# A minibinder interface with the bacterial UPF0310 protein NCTC10437_00062

Target sequence: MTNWINTVSRDHVERGVRGRFTQANHGKPHMLRKMERGDWIVFYSPRTVYPDGPALQAFTAIGRIVDDEPYPADISSESPLWRRNVDFLDCVETPIRPLLPDLDFIEDKARWGYKFRFGVFRIDDHDLEVIRAAMVAGVAQASAPS

Starting binder sequence (88 residues): SRRERLIEILEKALDIVENDPDADLWQANYYYKGDPILVDIDVKDKVYSVAFYSDPDDDDVEKNRPEPVSREEAIEILKKALEKVKSE

Structure prediction before any mutation:
Amino acid sequence: MTNWINTVSRDHVERGVRGRFTQANHGKPHMLRKMERGDWIVFYSPRTVYPDGPALQAFTAIGRIVDDEPYPADISSESPLWRRNVDFLDCVETPIRPLLPDLDFIEDKARWGYKFRFGVFRIDDHDLEVIRAAMVAGVAQASAPS
Amino acid sequence: SRRERLIEILEKALDIVENDPDADLWQANYYYKGDPILVDIDVKDKVYSVAFYSDPDDDDVEKNRPEPVSREEAIEILKKALEKVKSE
């Protein structure tokens, strides 16, 4: 089982959450083909709107891959956008900067943004848990505190 | 050492690209003063991205994602980088 980060502007993440899917690398199938059913996927959004929206720098969604292979969004297209189906968790949008000291995949804190130039990459279980715990903690706030 | 670490990464990348036709996705980055490298290769699917970035504060990561190069271009880039590091 593998844990993935997918770098996608918030507006595209929101469409995927509503449609229960993810795309990657501008709709290409290559990285989606590496993902297996049950894999965790976390979405990092550098900005609010692709390509020129304001900076955001937050984790915006998290879920599990629930199918076995990529499928085309529009089979009639000569260059279809490719998707995987995702079971998204309830979560809150979580800025990355407070988490940077605890994220091992960020090897150079001064150049922390360089890792996201991969677009899609693997993270270990420690880093997944740091992110997941932060994103899920805000959901618990919806209950009245005792 | 940091130089030895960079040499290891470059040699591993070159070995994968040249000698492992069934290699799956392999990603490595290393931040060395003046010579940051990002290697994002998948020999099995024939996708090779090998890039050098000198601007540490460039936050335009989504727009400026490196485009893939040919296998031969990737080998050339890796060999030149390896020669440069070894000569230092």
């Amino acid at each position: 089982m593998t844990n993935w980060i997918n770098t996608v502007s918030r507006d595209h993440v929101e469409r995927g959450v509503r449609g229960r899917f993810t795309q990657a690398n501008h709709g290409k199938p290559h990285m989606l083909r590496k993902m297996e059913r049950g894999d965790w996927i976390v979405f990092y959004s550098p900005r609010t709107v692709y390509p020129d929206g304001p900076a955001l720098q937050a984790f915006t969604a998290i879920g599990r891959i629930v199918d076995d292979e990529p499928y085309p969004a529009d089979i009639s297209s000569e260059s279809p956008l490719w998707r995987r189906n995702v079971d998204f968790l309830d979560c809150v949008e979580t800025p990355i900067r407070p988490l940077l000291p605890d994220l091992d995949f960020i090897e150079d804190k001064a150049r922390w943004g360089y890792k996201f130039r991969f677009g899609v990459f693997r993270i270990d279980d420690h880093d997944l848990e740091v992110i997941r715990a932060a994103m899920v903690a805000g959901v618990a706030q919806a209950s009245a505190p005792s | 050492s940091r130089r030895e670490r960079l040499i290891e990464i470059l040699e591993k990348a070159l070995d994968i690209v040249e000698n492992d036709p069934d290699a799956d996705l392999w990603q490595a980055n290393y931040y060395y003063k003046g010579d940051p490298i990002l290697v994002d290769i998948d020999v099995k699917d024939k996708v090779y991205s090998v890039a050098f970035y000198s601007d540490p504060d460039d936050d335009d990561v989504e727009k400026n994602r490196p485009e893939p190069v040919s296998r031969e271009e990737a080998i050339e880039i890796l060999k030149k980088a390896l020669e440069k590091v070894k000569s230092e």

The site centred on the target's F118, in a helical stretch that also presented Y114, K115 and R117. In the starting model, the binder's strands covered F118 with Q27, N29, L38 and D40. To one side, binder L25 lay against target M31, and binder D24, D42 and D45 formed salt bridges with target K34. To the other, a long binder loop reached the target's P46 and Y50.

All structures and binding outcomes described here were computed, and none was measured. Each variant was made from the running best, initially the starting design, and compared with it.

## The strand face and its flanking loops

Q27Y+D55Y+D58A was predicted to weaken binding greatly. The binder's Q27 had rested against target F118 and F121 while hydrogen bonding to the backbone of target V120, and binder D58 had made a backbone hydrogen bond with target R117. The variant could not be placed reliably. A bulky tyrosine may be unable to reproduce glutamine's backbone bond, though that mutation was not tested alone.

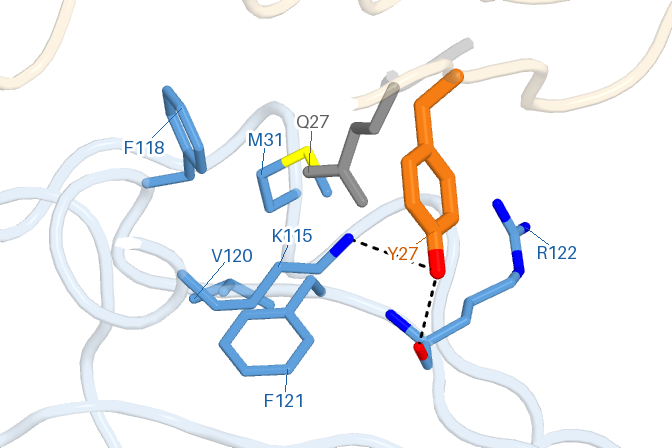
Q27Y near target F118, V120 and F121, with the old side chain gray, the new one orange and target residues blue. Throughout, dashed lines are the polar contacts of just the one model drawn; the description keeps to bonds found in a majority of the models.

Y31R+D42N+K63M was less likely to bind, by the model, and its position on the target was uncertain. It removed a tyrosine that lay against target R111 and Y114, along with the charges that paired with target K34 and D52. An arginine facing target R111 could have added repulsion to those losses.

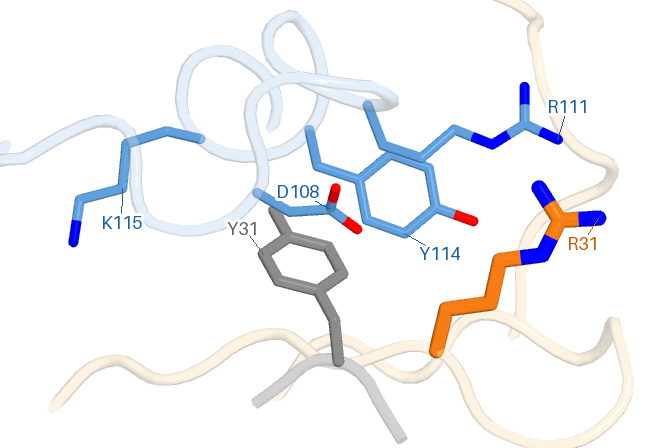
Y31R with target D108, R111, Y114 and K115.

V39I+D40E+D55Y was predicted to strengthen binding and became the running best. On the binder's second strand, E40 kept the contact with target F118, while I39, like the valine, only grazed that ring. Loop position 55 traded a marginal contact with target R117 for one with R111. Glutamate's extra methylene might suit the aromatic surface, but the contacts did not explain the gain, and some were lost elsewhere, including binder L25 against target W4.

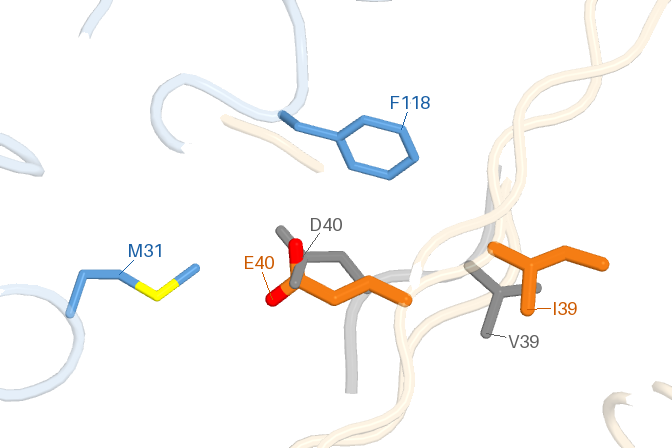
D40E and V39I beside target M31 and F118.

With Y55D+R65L the modelled interface improved, and both mutations were carried forward. The restored aspartate at binder position 55 made no lasting contact. Binder R65 had only brushed target N25, R117 and G119, whereas L65 settled against F118. Added nonpolar contact is a plausible reason, but its effect could not be separated from removal of the tyrosine.

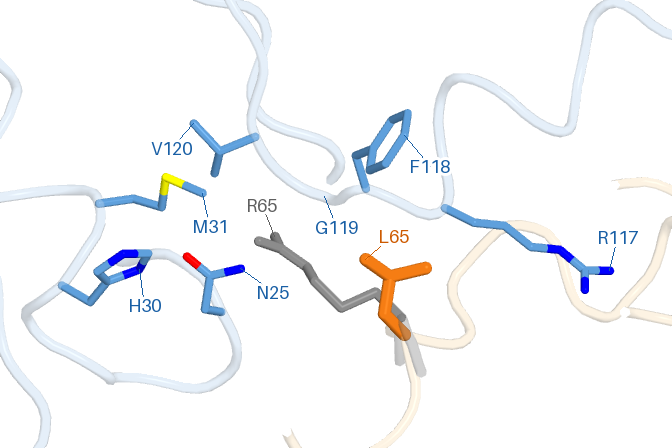
R65L among target N25, R117, F118 and G119.

N29L+L38Y+D45K was predicted to be strongly deleterious, and no dependable complex emerged. The binder's N29 and L38 had both met target F118, with L38 also fitting against Y114 and R117, where a tyrosine may have been too large. D45K put a positive charge in place of a salt-bridge partner of target K34.

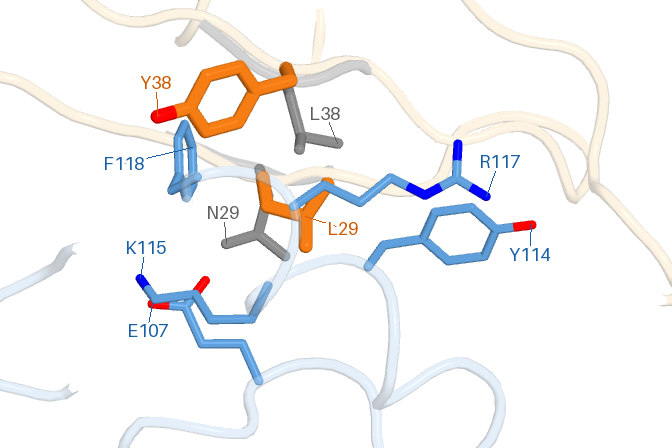
L38Y and N29L, laid onto the earlier design's pose, near target Y114, R117 and F118.

## The loop after the third strand

P56V+D59A was predicted to be about neutral, so the running best stayed. Binder V56 made fuller contact with target R117 than the proline had. A59 lay against target R47 and made a backbone hydrogen bond with it, where D59 had had no stable partner. Losses elsewhere may have offset these gains: binder L65 left target F118, and binder D24 lost a salt bridge with target R122.

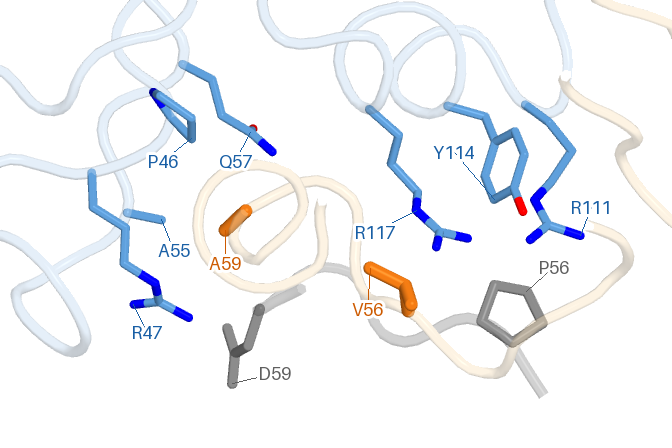
D59A and P56V with target R47, Y114 and R117.

The modelled interface deteriorated sharply with A51G+P56L+E62D. Binder E62 had hydrogen bonded to the backbone of target S9 and lain against P46 and Y50; the shorter D62 only skimmed that region. Binder position 56 remained marginal, and 51 stayed off the target. Lost reach may explain the result, although glycine could also have destabilized the third strand.

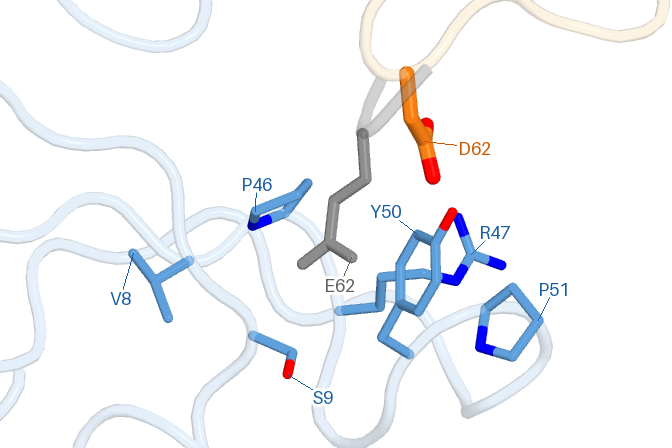
E62D near target S9, P46 and Y50.

## Around the target's F118, M31 and K34

P36W+E40F+Y53D was predicted to diminish binding greatly. Binder W36 extended beyond the proline's contact with target Y114 to D108 and R111, and F40 added target H30 to M31 and F118. Binder D53 replaced the tyrosine's packing against target R117 with a salt bridge and also hydrogen bonded to Y114. These contacts did not explain the outcome, and they showed that a busier interface need not be a more favorable one.

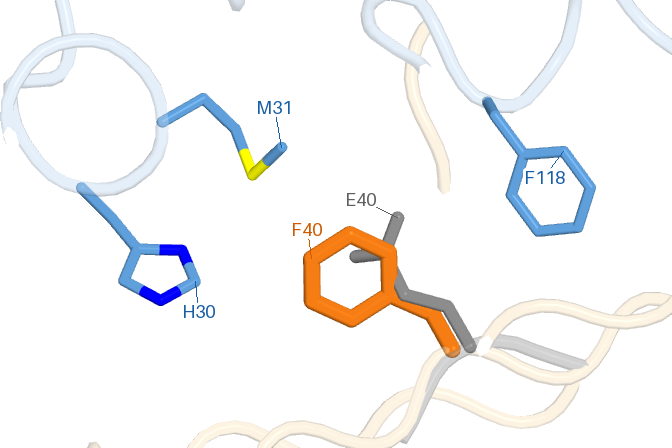
E40F beside target H30, M31 and F118.

Q27L+E40W+P56M was far less likely to bind, by the model, which found no convincing placement for it. Leucine at binder position 27 could offer nonpolar surface to target F118 and F121, but no side-chain hydrogen bond to the V120 backbone. Tryptophan may also have crowded the space where binder E40 had met target M31 and F118.

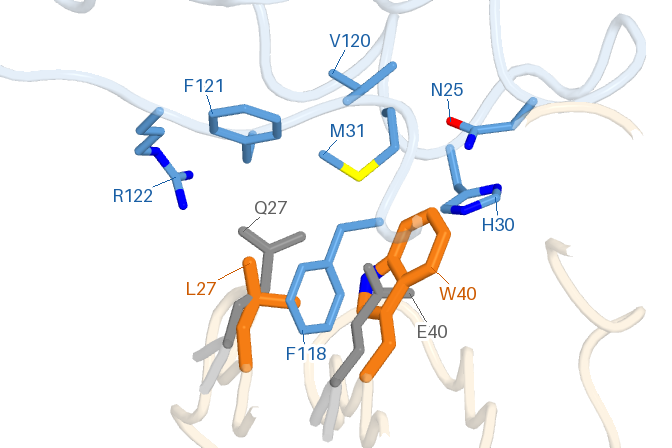
Q27L and E40W with target M31, F118, V120 and F121.

For L25E+E40W+P56Q, binding was predicted to weaken severely, and the bound arrangement was unresolved. Binder L25 had nestled against target M31, K34 and R122. Lysine and arginine have long nonpolar stems, so a leucine can suit them even where their charges seem to invite glutamate. E40W, shared with the previous variant, was another possible cause.

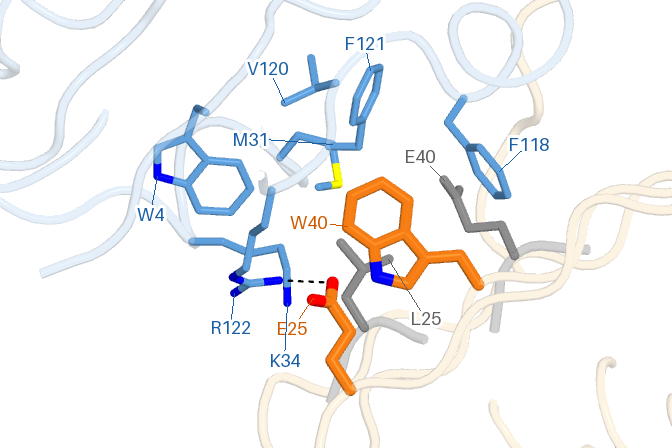
E40W and L25E near target M31, K34, F118 and R122.

Q27H+D45F+D57S was predicted to be highly deleterious and gave no trustworthy complex. Histidine can form hydrogen bonds, but its ring may not reach the target's V120 backbone as glutamine did. D45F also removed a salt bridge with target K34, while binder D57 had been only in glancing contact with target Y114 and R117.

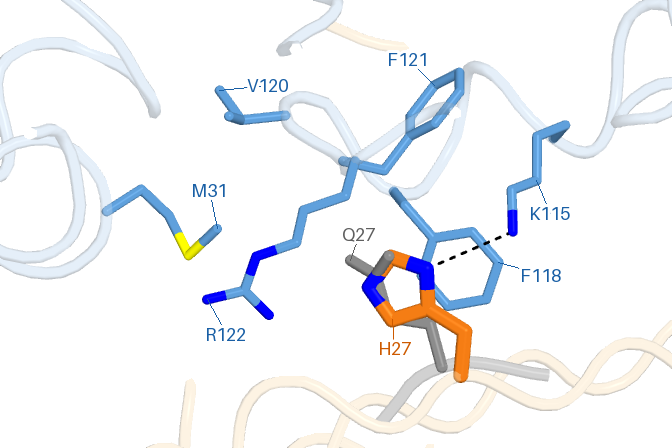
Q27H beside target F118, V120 and F121.

By the model, L25K+D45T+N64E made the design much less likely to bind, leaving its placement in doubt. Lysine at binder position 25 would bring positive charge close to target K34 and R122, a plausible penalty. The other mutations replaced the binder's D45, which had paired with target K34, and its N64, which had hydrogen bonded to target H26.

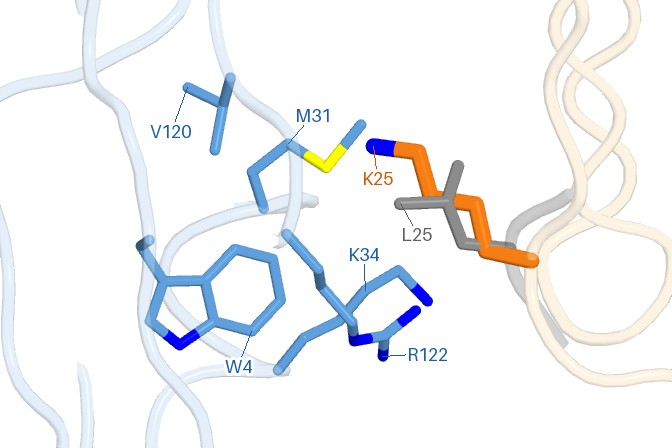
L25K, laid onto the earlier design's pose, with target M31, K34 and R122.

## The outer loops and the first strand

D24E+L38F+L65F was predicted to diminish binding. Binder D24 had formed salt bridges with target K34 and R122, whereas E24 hardly met K34. Binder F38 kept the leucine's partners, and F65 left target F118 for T7, N25, H26, R117 and G119. The lost salt bridges may have outweighed that wider contact, suggesting that the placement of a charge mattered as well as its sign.

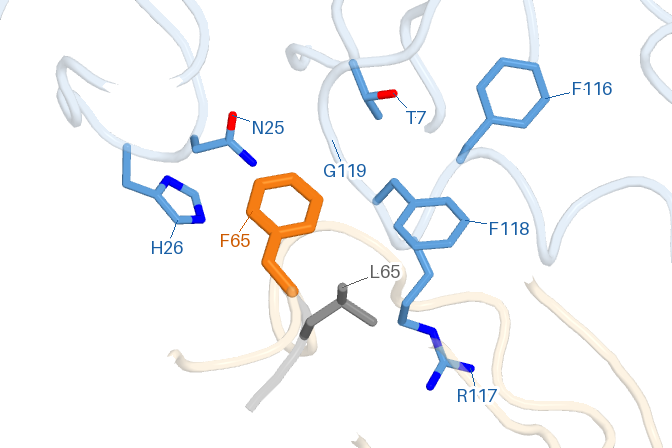
L65F among target T7, N25, H26, R117 and G119.

With Y31D+P56V the modelled interface deteriorated. Binder D31 exchanged the tyrosine's hydrogen bond to target R111 for a salt bridge, but also came close to the like-charged target D108. Binder V56 lay against target Y114, where the proline had only grazed R117. Because P56V had appeared in a neutral variant, Y31D was the likelier cause, perhaps through repulsion or loss of the ring.

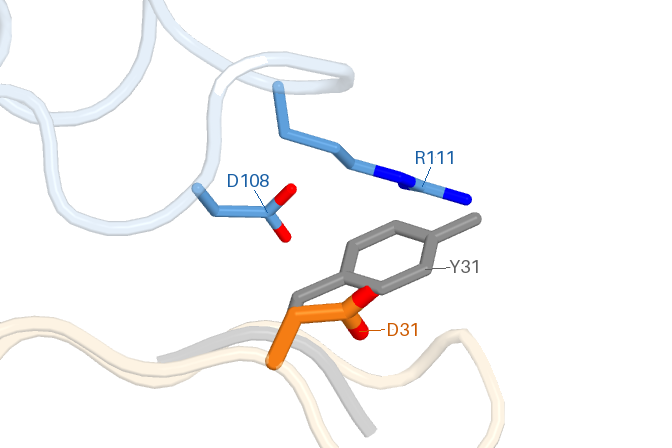
Y31D with target D108 and R111.

N29D+D45S+L65R was predicted to boost binding, and it became the running best. Binder N29 had contacted target F118; D29 kept that contact, added Y114 and K115, and formed a salt bridge with K115. Binder S45 held target K34 through a hydrogen bond instead of a salt bridge. The restored R65 made only light contacts, and binder E62 lost its hold on target S9 and P46. The new charge pair was a plausible source of the gain, though no variant isolated it.

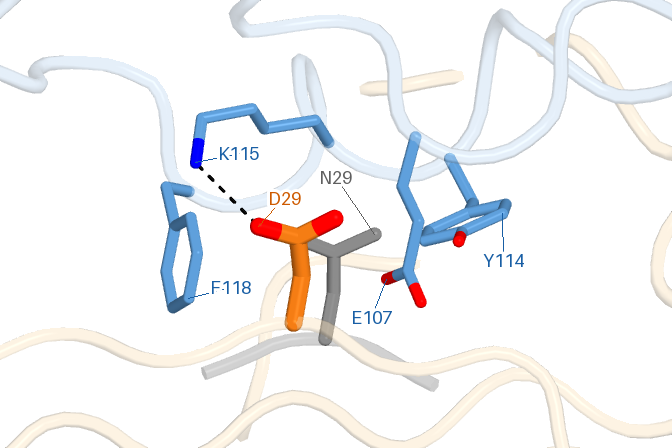
N29D beside target Y114, K115 and F118.

Q27L+R65F was predicted to weaken binding drastically, and the model could not settle on a complex. Binder R65 had been only loosely engaged around target N25 and R117, whereas Q27 had still bonded to the target's V120 backbone. Phenylalanine at binder position 65 had earlier been compatible with a defined complex, which pointed to Q27L as the larger problem.

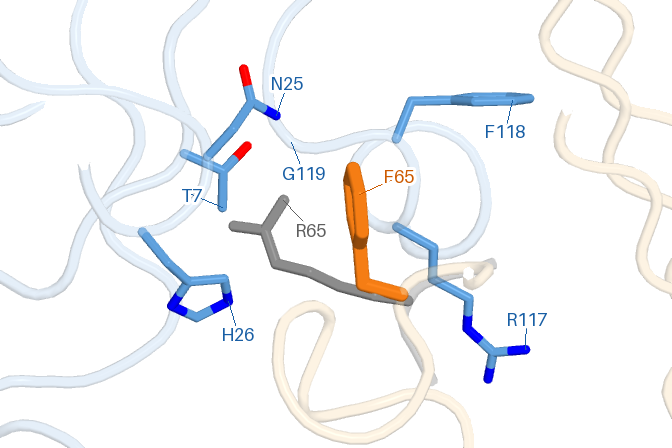
R65F near target N25, H26, R117 and F118.

## What the target wants from a binder

The best design overall came from N29D+D45S+L65R. Since positions 55 and 65 had returned to their original residues, it differed from the start by N29D+V39I+D40E+D45S. Its interface was modelled with confidence, and it was predicted to be far more likely to bind than the start.

Final binder sequence: SRRERLIEILEKALDIVENDPDADLWQADYYYKGDPILIEIDVKSKVYSVAFYSDPDDDDVEKNRPEPVSREEAIEILKKALEKVKSE

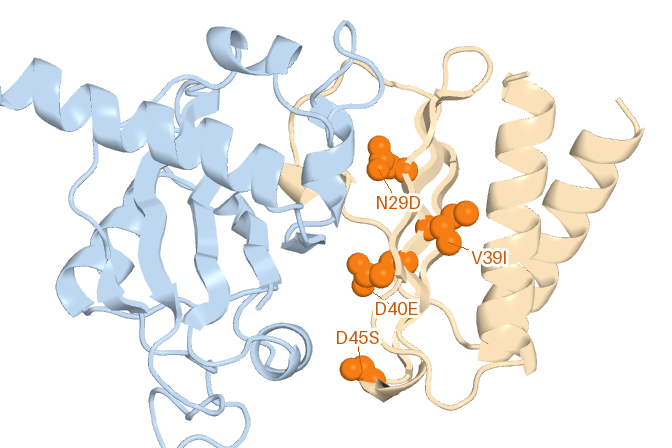
The whole final complex, with the target pale blue, the binder pale orange and side chains that differ from the start as orange spheres.

The predictions favor a strand face that covers the target's F118 and Y114 while supplying well-placed polar partners. On the binder, that means glutamine at 27 for the target's V120 backbone, aspartate at 29 for its K115, tyrosine at 31 for its R111, and leucine at 38 and glutamate at 40 against its F118. Around this core, they favor leucine at 25 against target M31, aspartates at 24 and 42 with serine at 45 for target K34, and binder Y53 and V61 against target R117.

They disfavor replacing binder Q27, putting a charge at 25 or 31, introducing aromatic rings at 38 or 40, and probably shortening E62. Each of these changes was tried alongside others, so the individual preferences remain inferences. Overall, the predictions favor side chains matched in length and charge to their target partners over extra bulk around the target's F118.